# Reading a nanobody interface, one mutation at a time

The target is a DUF4252 domain-containing protein from the Bacteroidota/Chlorobiota group: MKNTFKIILVLFFFLNIFNSEAQKVKDTSDNSAYLLKSEKPKFQITFPTNYKLEDSKTEKGLKTMFYRAVKNDDVYMFKFTEHKNPAVSPDNQVYMNASLESFVTGIHAELIKKFEFKEKKEKGLEAFLKIPDTQMNVFYRVLIVKHVQYQLIIITKAEEKTEEIINFFKSFHI

The starting binder is a 113-residue nanobody: QVQLQESGGGLVQAGGSLRLSCAASGNISSSYRMGWYRQAPGKEREFVAAIYRLIPPIYADSVKGRFTISRDNAKNTVYLQMNSLKPEDTAVYYCASSRSSYWGQGTQVTVSS

Predicted structure:
Amino acid sequence: MKNTFKIILVLFFFLNIFNSEAQKVKDTSDNSAYLLKSEKPKFQITFPTNYKLEDSKTEKGLKTMFYRAVKNDDVYMFKFTEHKNPAVSPDNQVYMNASLESFVTGIHAELIKKFEFKEKKEKGLEAFLKIPDTQMNVFYRVLIVKHVQYQLIIITKAEEKTEEIINFFKSFHI
Amino acid sequence: QVQLQESGGGLVQAGGSLRLSCAASGNISSSYRMGWYRQAPGKEREFVAAIYRLIPPIYADSVKGRFTISRDNAKNTVYLQMNSLKPEDTAVYYCASSRSSYWGQGTQVTVSS
């Protein structure tokens, strides 16, 4: 699968970046200091605390943005990847599964459970992972809307979703 | 398989700093996780820190805020910067890779009061 290899490569490597739209959203600071809102692609998500843009990259028809926030030793990560040419997007189920597998391999994690979720009109994959030798677990979601893949990732000592994790997941919408 | 060699240990007074190095014989950019562990006399080996390609580093609670793990892929080397050292940090420190199942000889760190 040609596009599956591109997804894997995007997870490991990036510089030079889909910046203009992210920068327009970033500075809605008042009651939205925790709100990340984007116009292209259109979405919003609210972090449990101040977030920052960690990395952004555009290469080979893909634009990837990566955001992170840290609260009480929990790490909240949000990443989106946009295909500049939607005609080359892979099948959604294939793309989501490949991204989960690449992430599991990429952090040397144990996949404990994986399941599909549906919220409102959106659906995707959710997973729970354990990180060996550490006390850290991962709550992972991936979904695709209009040829943009979104990954929501929380690294935490919690063994079940906390209210903050649930709120983070629910805060994502188009 | 990656071969690892630790260095940079020594004797230091409490409050001091050391930087440990872990030189790799193979390309560490293909290792999804590199880590540091330590073992004090009469104690079990314990996790200290790990660095990943896809997530932020993870630290044991006992070292968080004082130790920093980093890597230099061009030099094939992982570092552990240890600040604000305490006598309880005294141990042999070992480097590990997700691609290696063996422990080396480690590097001794001794923190005097």

The target's site spans a helix (Ser102, Phe103, Thr105, Gly106, Ile107), strands (Arg68, Val75, Met77, Ile131, Met136, Ile155) and loops (Asp73, His108, Pro132, Asp133, Thr134, Lys157). Numbering runs sequentially along each chain, not by an antibody scheme.

All structures and mutation effects here are computed rather than measured. Each round mutates the parent sequence, meaning the best design so far.

## Round 1: I58D

Would swapping the parent sequence for the I58D variant improve our hit?

Prediction: No, a large setback. The binder's Ile58, in CDR2, rests against target Ile131, Thr134 and Met136. With aspartate, no reliable binding pose emerges, probably because burying a charge against this largely greasy patch is costly.

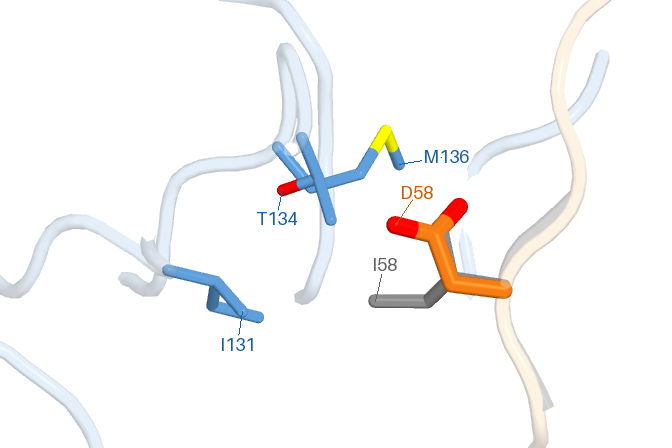
I58D laid onto the earlier pose, with the old side chain gray, the new one orange, and target Ile131, Thr134 and Met136 blue. The close-ups each come from a single predicted structure, whose polar contacts are dashed; some don't hold up in repeat predictions, and the text doesn't count them.

## Round 2: I55F

After I55F, does the binder attach better than before?

Prediction: No, it attaches far less well. Ile55 in CDR2 nestles among target Met77, Phe103, Ile107 and Ile155, where helix meets strands. The variant cannot be placed with confidence. Phenylalanine is hydrophobic too, so its bulky, rigid ring is the likely problem.

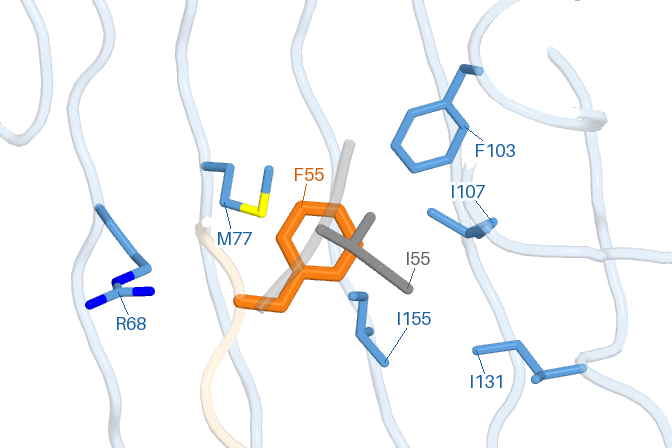
I55F with target Arg68, Met77, Phe103, Ile107, Ile131 and Ile155.

## Round 3: R33Q

With R33Q, is binding tightened or loosened?

Prediction: Seemingly neither. Arg33 in CDR1 lies against target His108, hydrogen-bonds to the Pro132 backbone and forms a salt bridge with Asp133. Glutamine makes no lasting contact. Perhaps arginine's polar bonds only just repay the cost of shedding water. The parent sequence stays.

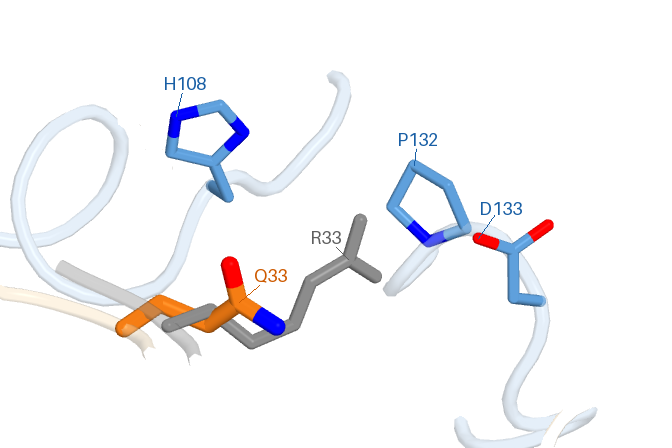
R33Q with target His108, Pro132 and Asp133.

## Round 4: I58V

Does I58V weaken or strengthen the binder's grip?

Prediction: It weakens it. Valine, one carbon smaller, still meets target Thr134 and Met136 but no longer reaches Ile131. Being hydrophobic seems insufficient if the side chain falls short.

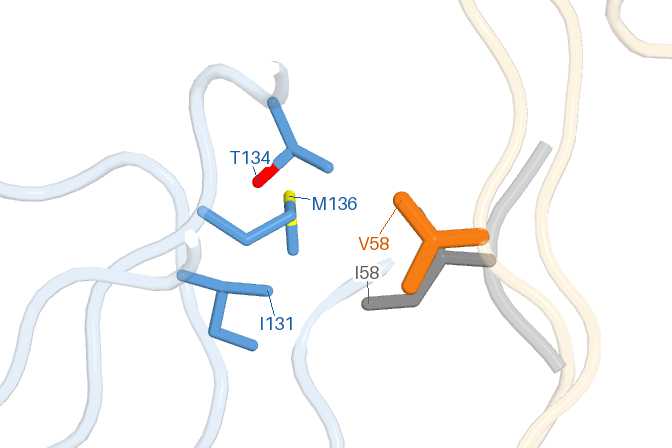
I58V with target Ile131, Thr134 and Met136.

## Round 5: L54Q

Would the L54Q variant make a better hit?

Prediction: Yes, an improvement. Leu54 in CDR2 leans on the target helix at Phe103, Gly106 and Ile107, while glutamine keeps only Phe103. The contacts do not explain the gain, though a polar amide may be more comfortable if this spot is partly exposed to water. L54Q joins the parent sequence.

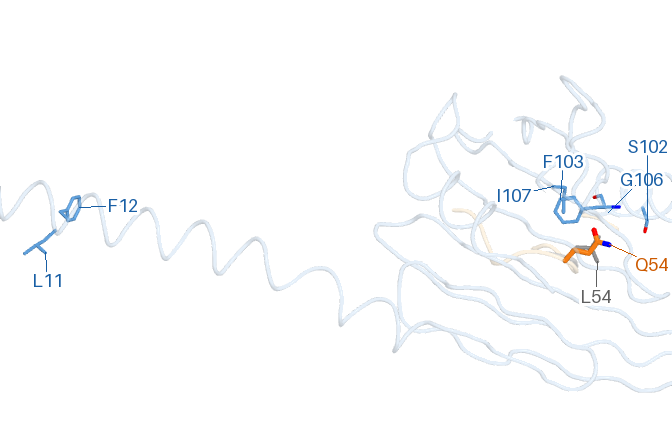
L54Q with target Leu11, Phe12, Ser102, Phe103, Gly106 and Ile107.

## Round 6: P56S

Does the binder attach better with P56S?

Prediction: No, much less well. Pro56 in CDR2 sits against target strand residues Arg68 and Val75, and serine leaves the pose uncertain. Proline offers a nonpolar ring and restrains the backbone, so the mutation may cost both packing and loop shape.

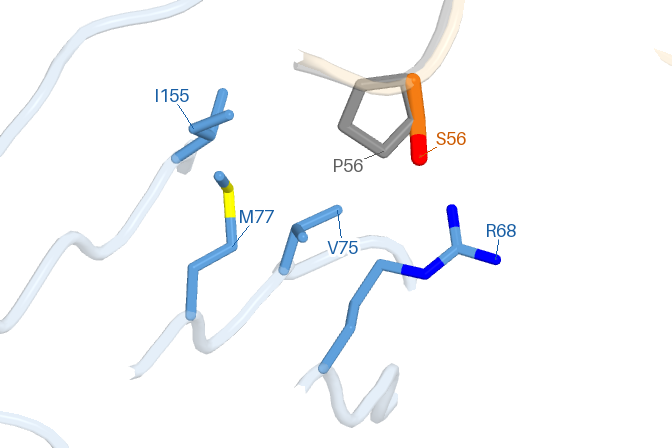
P56S laid onto the earlier pose, with target Arg68, Val75, Met77 and Ile155.

## Round 7: I55A

Does I55A tighten or loosen binding?

Prediction: It loosens it greatly, by the look of it. No dependable pose remains. Alanine's lone methyl group probably cannot fill the space that isoleucine occupies among target Met77, Phe103, Ile107 and Ile155. Together with I55F, this suggests a pocket with narrow size limits.

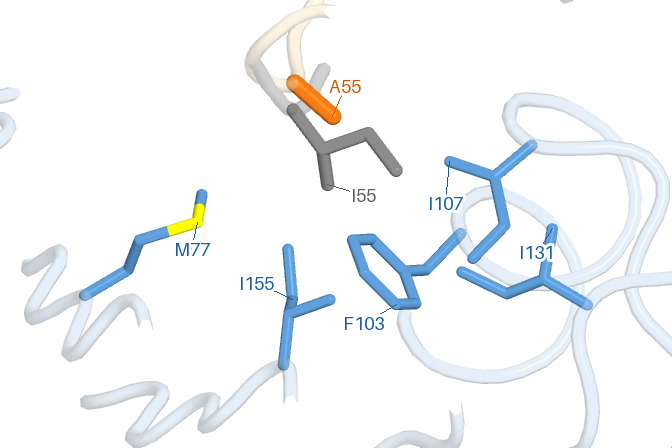
I55A laid onto the earlier pose, with target Met77, Phe103, Ile107, Ile131 and Ile155.

## Round 8: Y32N

Is the grip stronger or weaker with Y32N?

Prediction: Neither, it is essentially unchanged. Tyr32 in CDR1 covers target Thr105 and Gly106. The smaller asparagine keeps only Gly106, which the binder's Gln54 now also touches. The aromatic ring looks dispensable, but without a gain the parent sequence retains it.

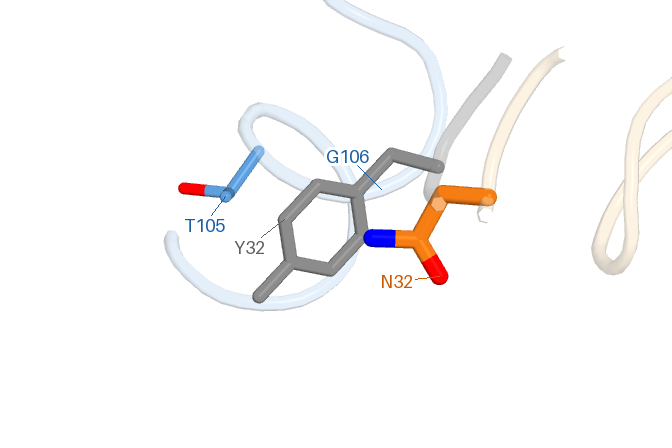
Y32N with target Thr105 and Gly106.

## Round 9: S98G

Would switching to the S98G variant improve our hit?

Prediction: No, it's a lateral change. Ser98 in CDR3 rests on target His108, which glycine, lacking a side chain, only grazes. The binder's Tyr52 also loses touch with target Ile131. Neither loss appears costly here, and Ser98 stays.

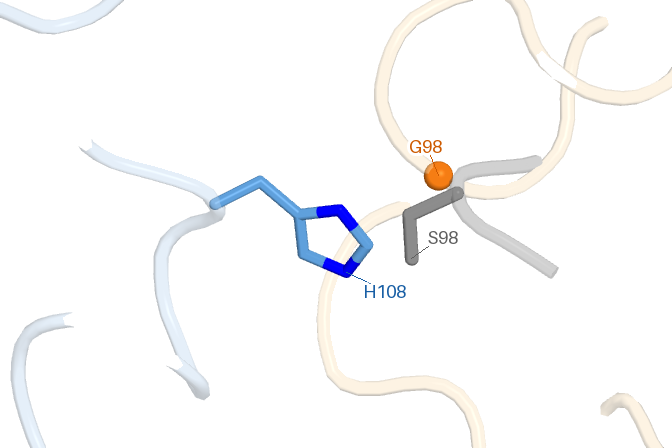
S98G with target His108, the old binder laid onto the new pose.

## Round 10: Y52F

After Y52F, does the binder hold the target better?

Prediction: Yes, it attaches better. Tyrosine and phenylalanine at this CDR2 position both press against target Ile107 and Ile131, so the contacts alone give no reason. Plausibly, dropping the hydroxyl removes a polar group from greasy surroundings while preserving the ring. Y52F is carried forward alongside L54Q.

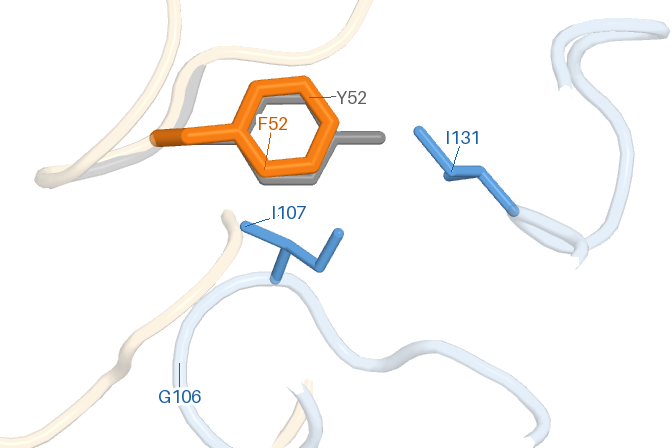
Y52F with target Gly106, Ile107 and Ile131, the old binder laid onto the new pose.

## Round 11: F52L

With F52L, is binding tighter or looser?

Prediction: Looser, by the look of it. Leucine holds on to target Ile107 but gives up Ile131. It probably cannot span the gap from helix to strand as the broad, flat ring does.

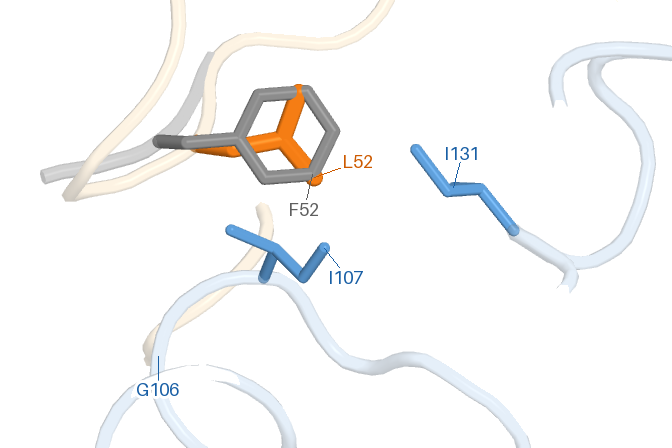
F52L with target Gly106, Ile107 and Ile131.

## Round 12: S98G

With Phe52 now in the parent sequence, does S98G weaken or strengthen the grip?

Prediction: Neither, it is about the same. Glycine again merely brushes target His108. The binder's Tyr32 also parts from target Thr105, and framework Lys64 loses its salt bridge with target Asp73, suggesting that these interactions contribute little. The mutation is not kept.

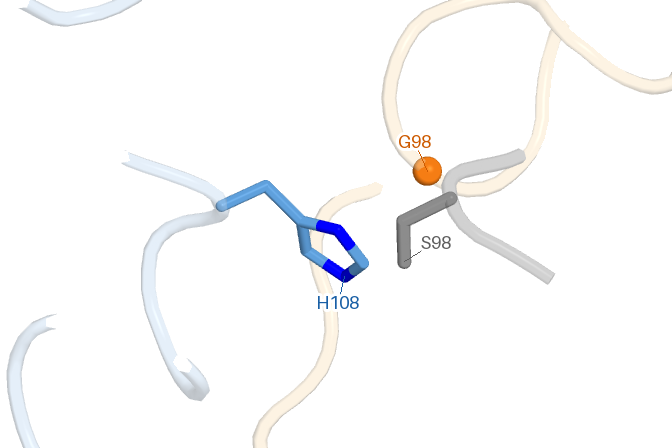
S98G with target His108.

## Round 13: I58F

Would the I58F variant improve on the parent sequence?

Prediction: No, a setback. The ring keeps target Met136 but trades Ile131 and Thr134 for Val75 and Ile155. The binder's Lys64 also ends up near target Lys157, another positive charge. The shifted packing, the repulsion or both may be responsible.

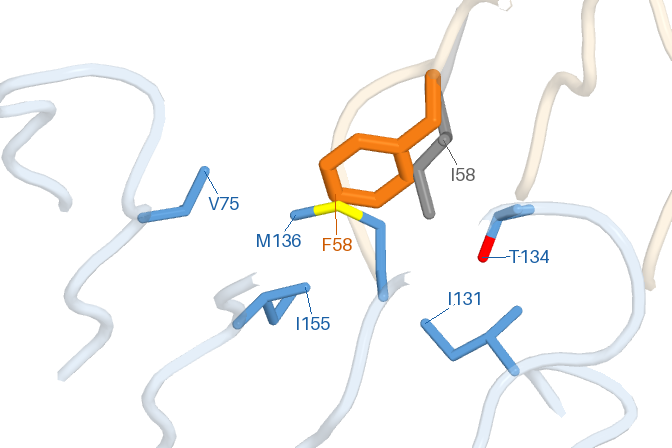
I58F with target Val75, Ile131, Thr134, Met136 and Ile155.

## Round 14: F52V

Does the binder attach better after F52V?

Prediction: No, far less well. Like leucine, valine touches target Ile107 and misses Ile131. In addition, the binder's Ile58 loses target Met136, so shrinking this side chain further seems to unsettle neighboring packing.

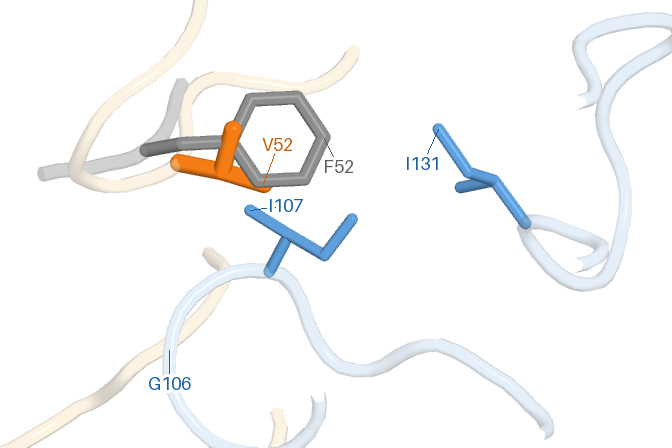
F52V with target Gly106, Ile107 and Ile131.

## Round 15: I55L

Is binding tightened or loosened by I55L?

Prediction: Loosened, it appears. Leucine meets the same target residues as isoleucine (Met77, Phe103, Ile107 and Ile155), while the binder's Tyr32 slips off target Thr105. That loss is tolerated in earlier rounds, so the contacts explain little. The side chains are isomers, which points to branching and fine shape.

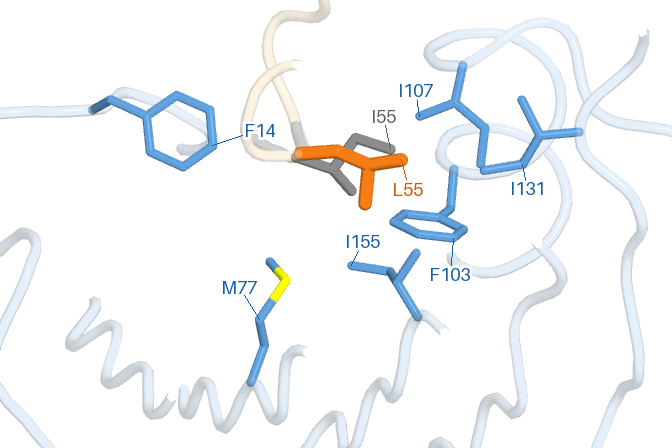
I55L with target Phe14, Met77, Phe103, Ile107, Ile131 and Ile155.

## Round 16: Y32H

Does Y32H strengthen or weaken the grip?

Prediction: Neither, it is essentially unchanged. Histidine gives up tyrosine's hold on target Thr105 and Gly106 and finds no stable replacement, again suggesting that this position bears little load. Tyr32 stays.

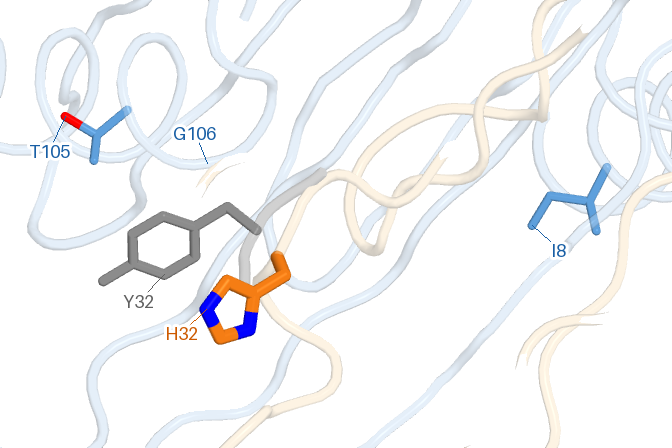
Y32H with target Ile8, Thr105 and Gly106.

## What this target wants

The best design carries L54Q and Y52F. It is predicted to be far better than the start, with a confidently modelled interface.

Its sequence is: QVQLQESGGGLVQAGGSLRLSCAASGNISSSYRMGWYRQAPGKEREFVAAIFRQIPPIYADSVKGRFTISRDNAKNTVYLQMNSLKPEDTAVYYCASSRSSYWGQGTQVTVSS

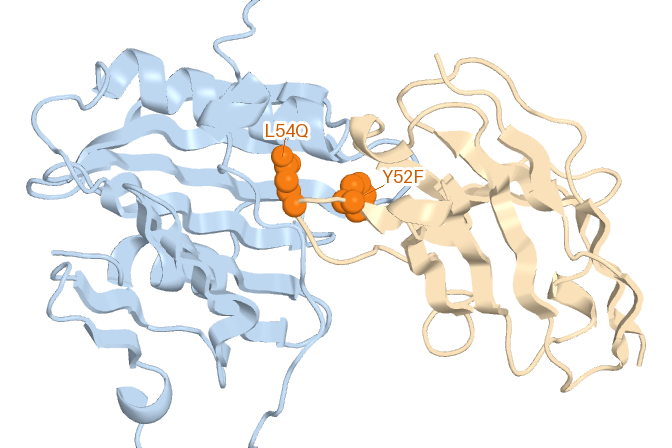
The final complex, with the target pale blue, the binder pale orange, and the L54Q and Y52F side chains as orange spheres.

The predictions favor a closely fitted CDR2 on the hydrophobic surface formed by the target's helix and strands. Binder position 55 prefers isoleucine over smaller, larger or differently branched alternatives. Position 58 also prefers isoleucine, which reaches target Ile131 where valine and phenylalanine do not. Position 52 does best with an aromatic ring lacking the hydroxyl, and position 56 favors proline over serine. Greasier is not always better, since position 54 favors glutamine over leucine.

Binder positions 32, 33 and 98 tolerate the mutations tried, even when contacts disappear. Framework Tyr37, Phe47, Asp61 and Lys64 touch the target's loops but are never mutated, so their preferences remain unknown.

For predicted binding, the things to avoid are a negative charge at binder position 58, a change of size or shape at 55 or 58, and the loss of the ring at 52 or 56.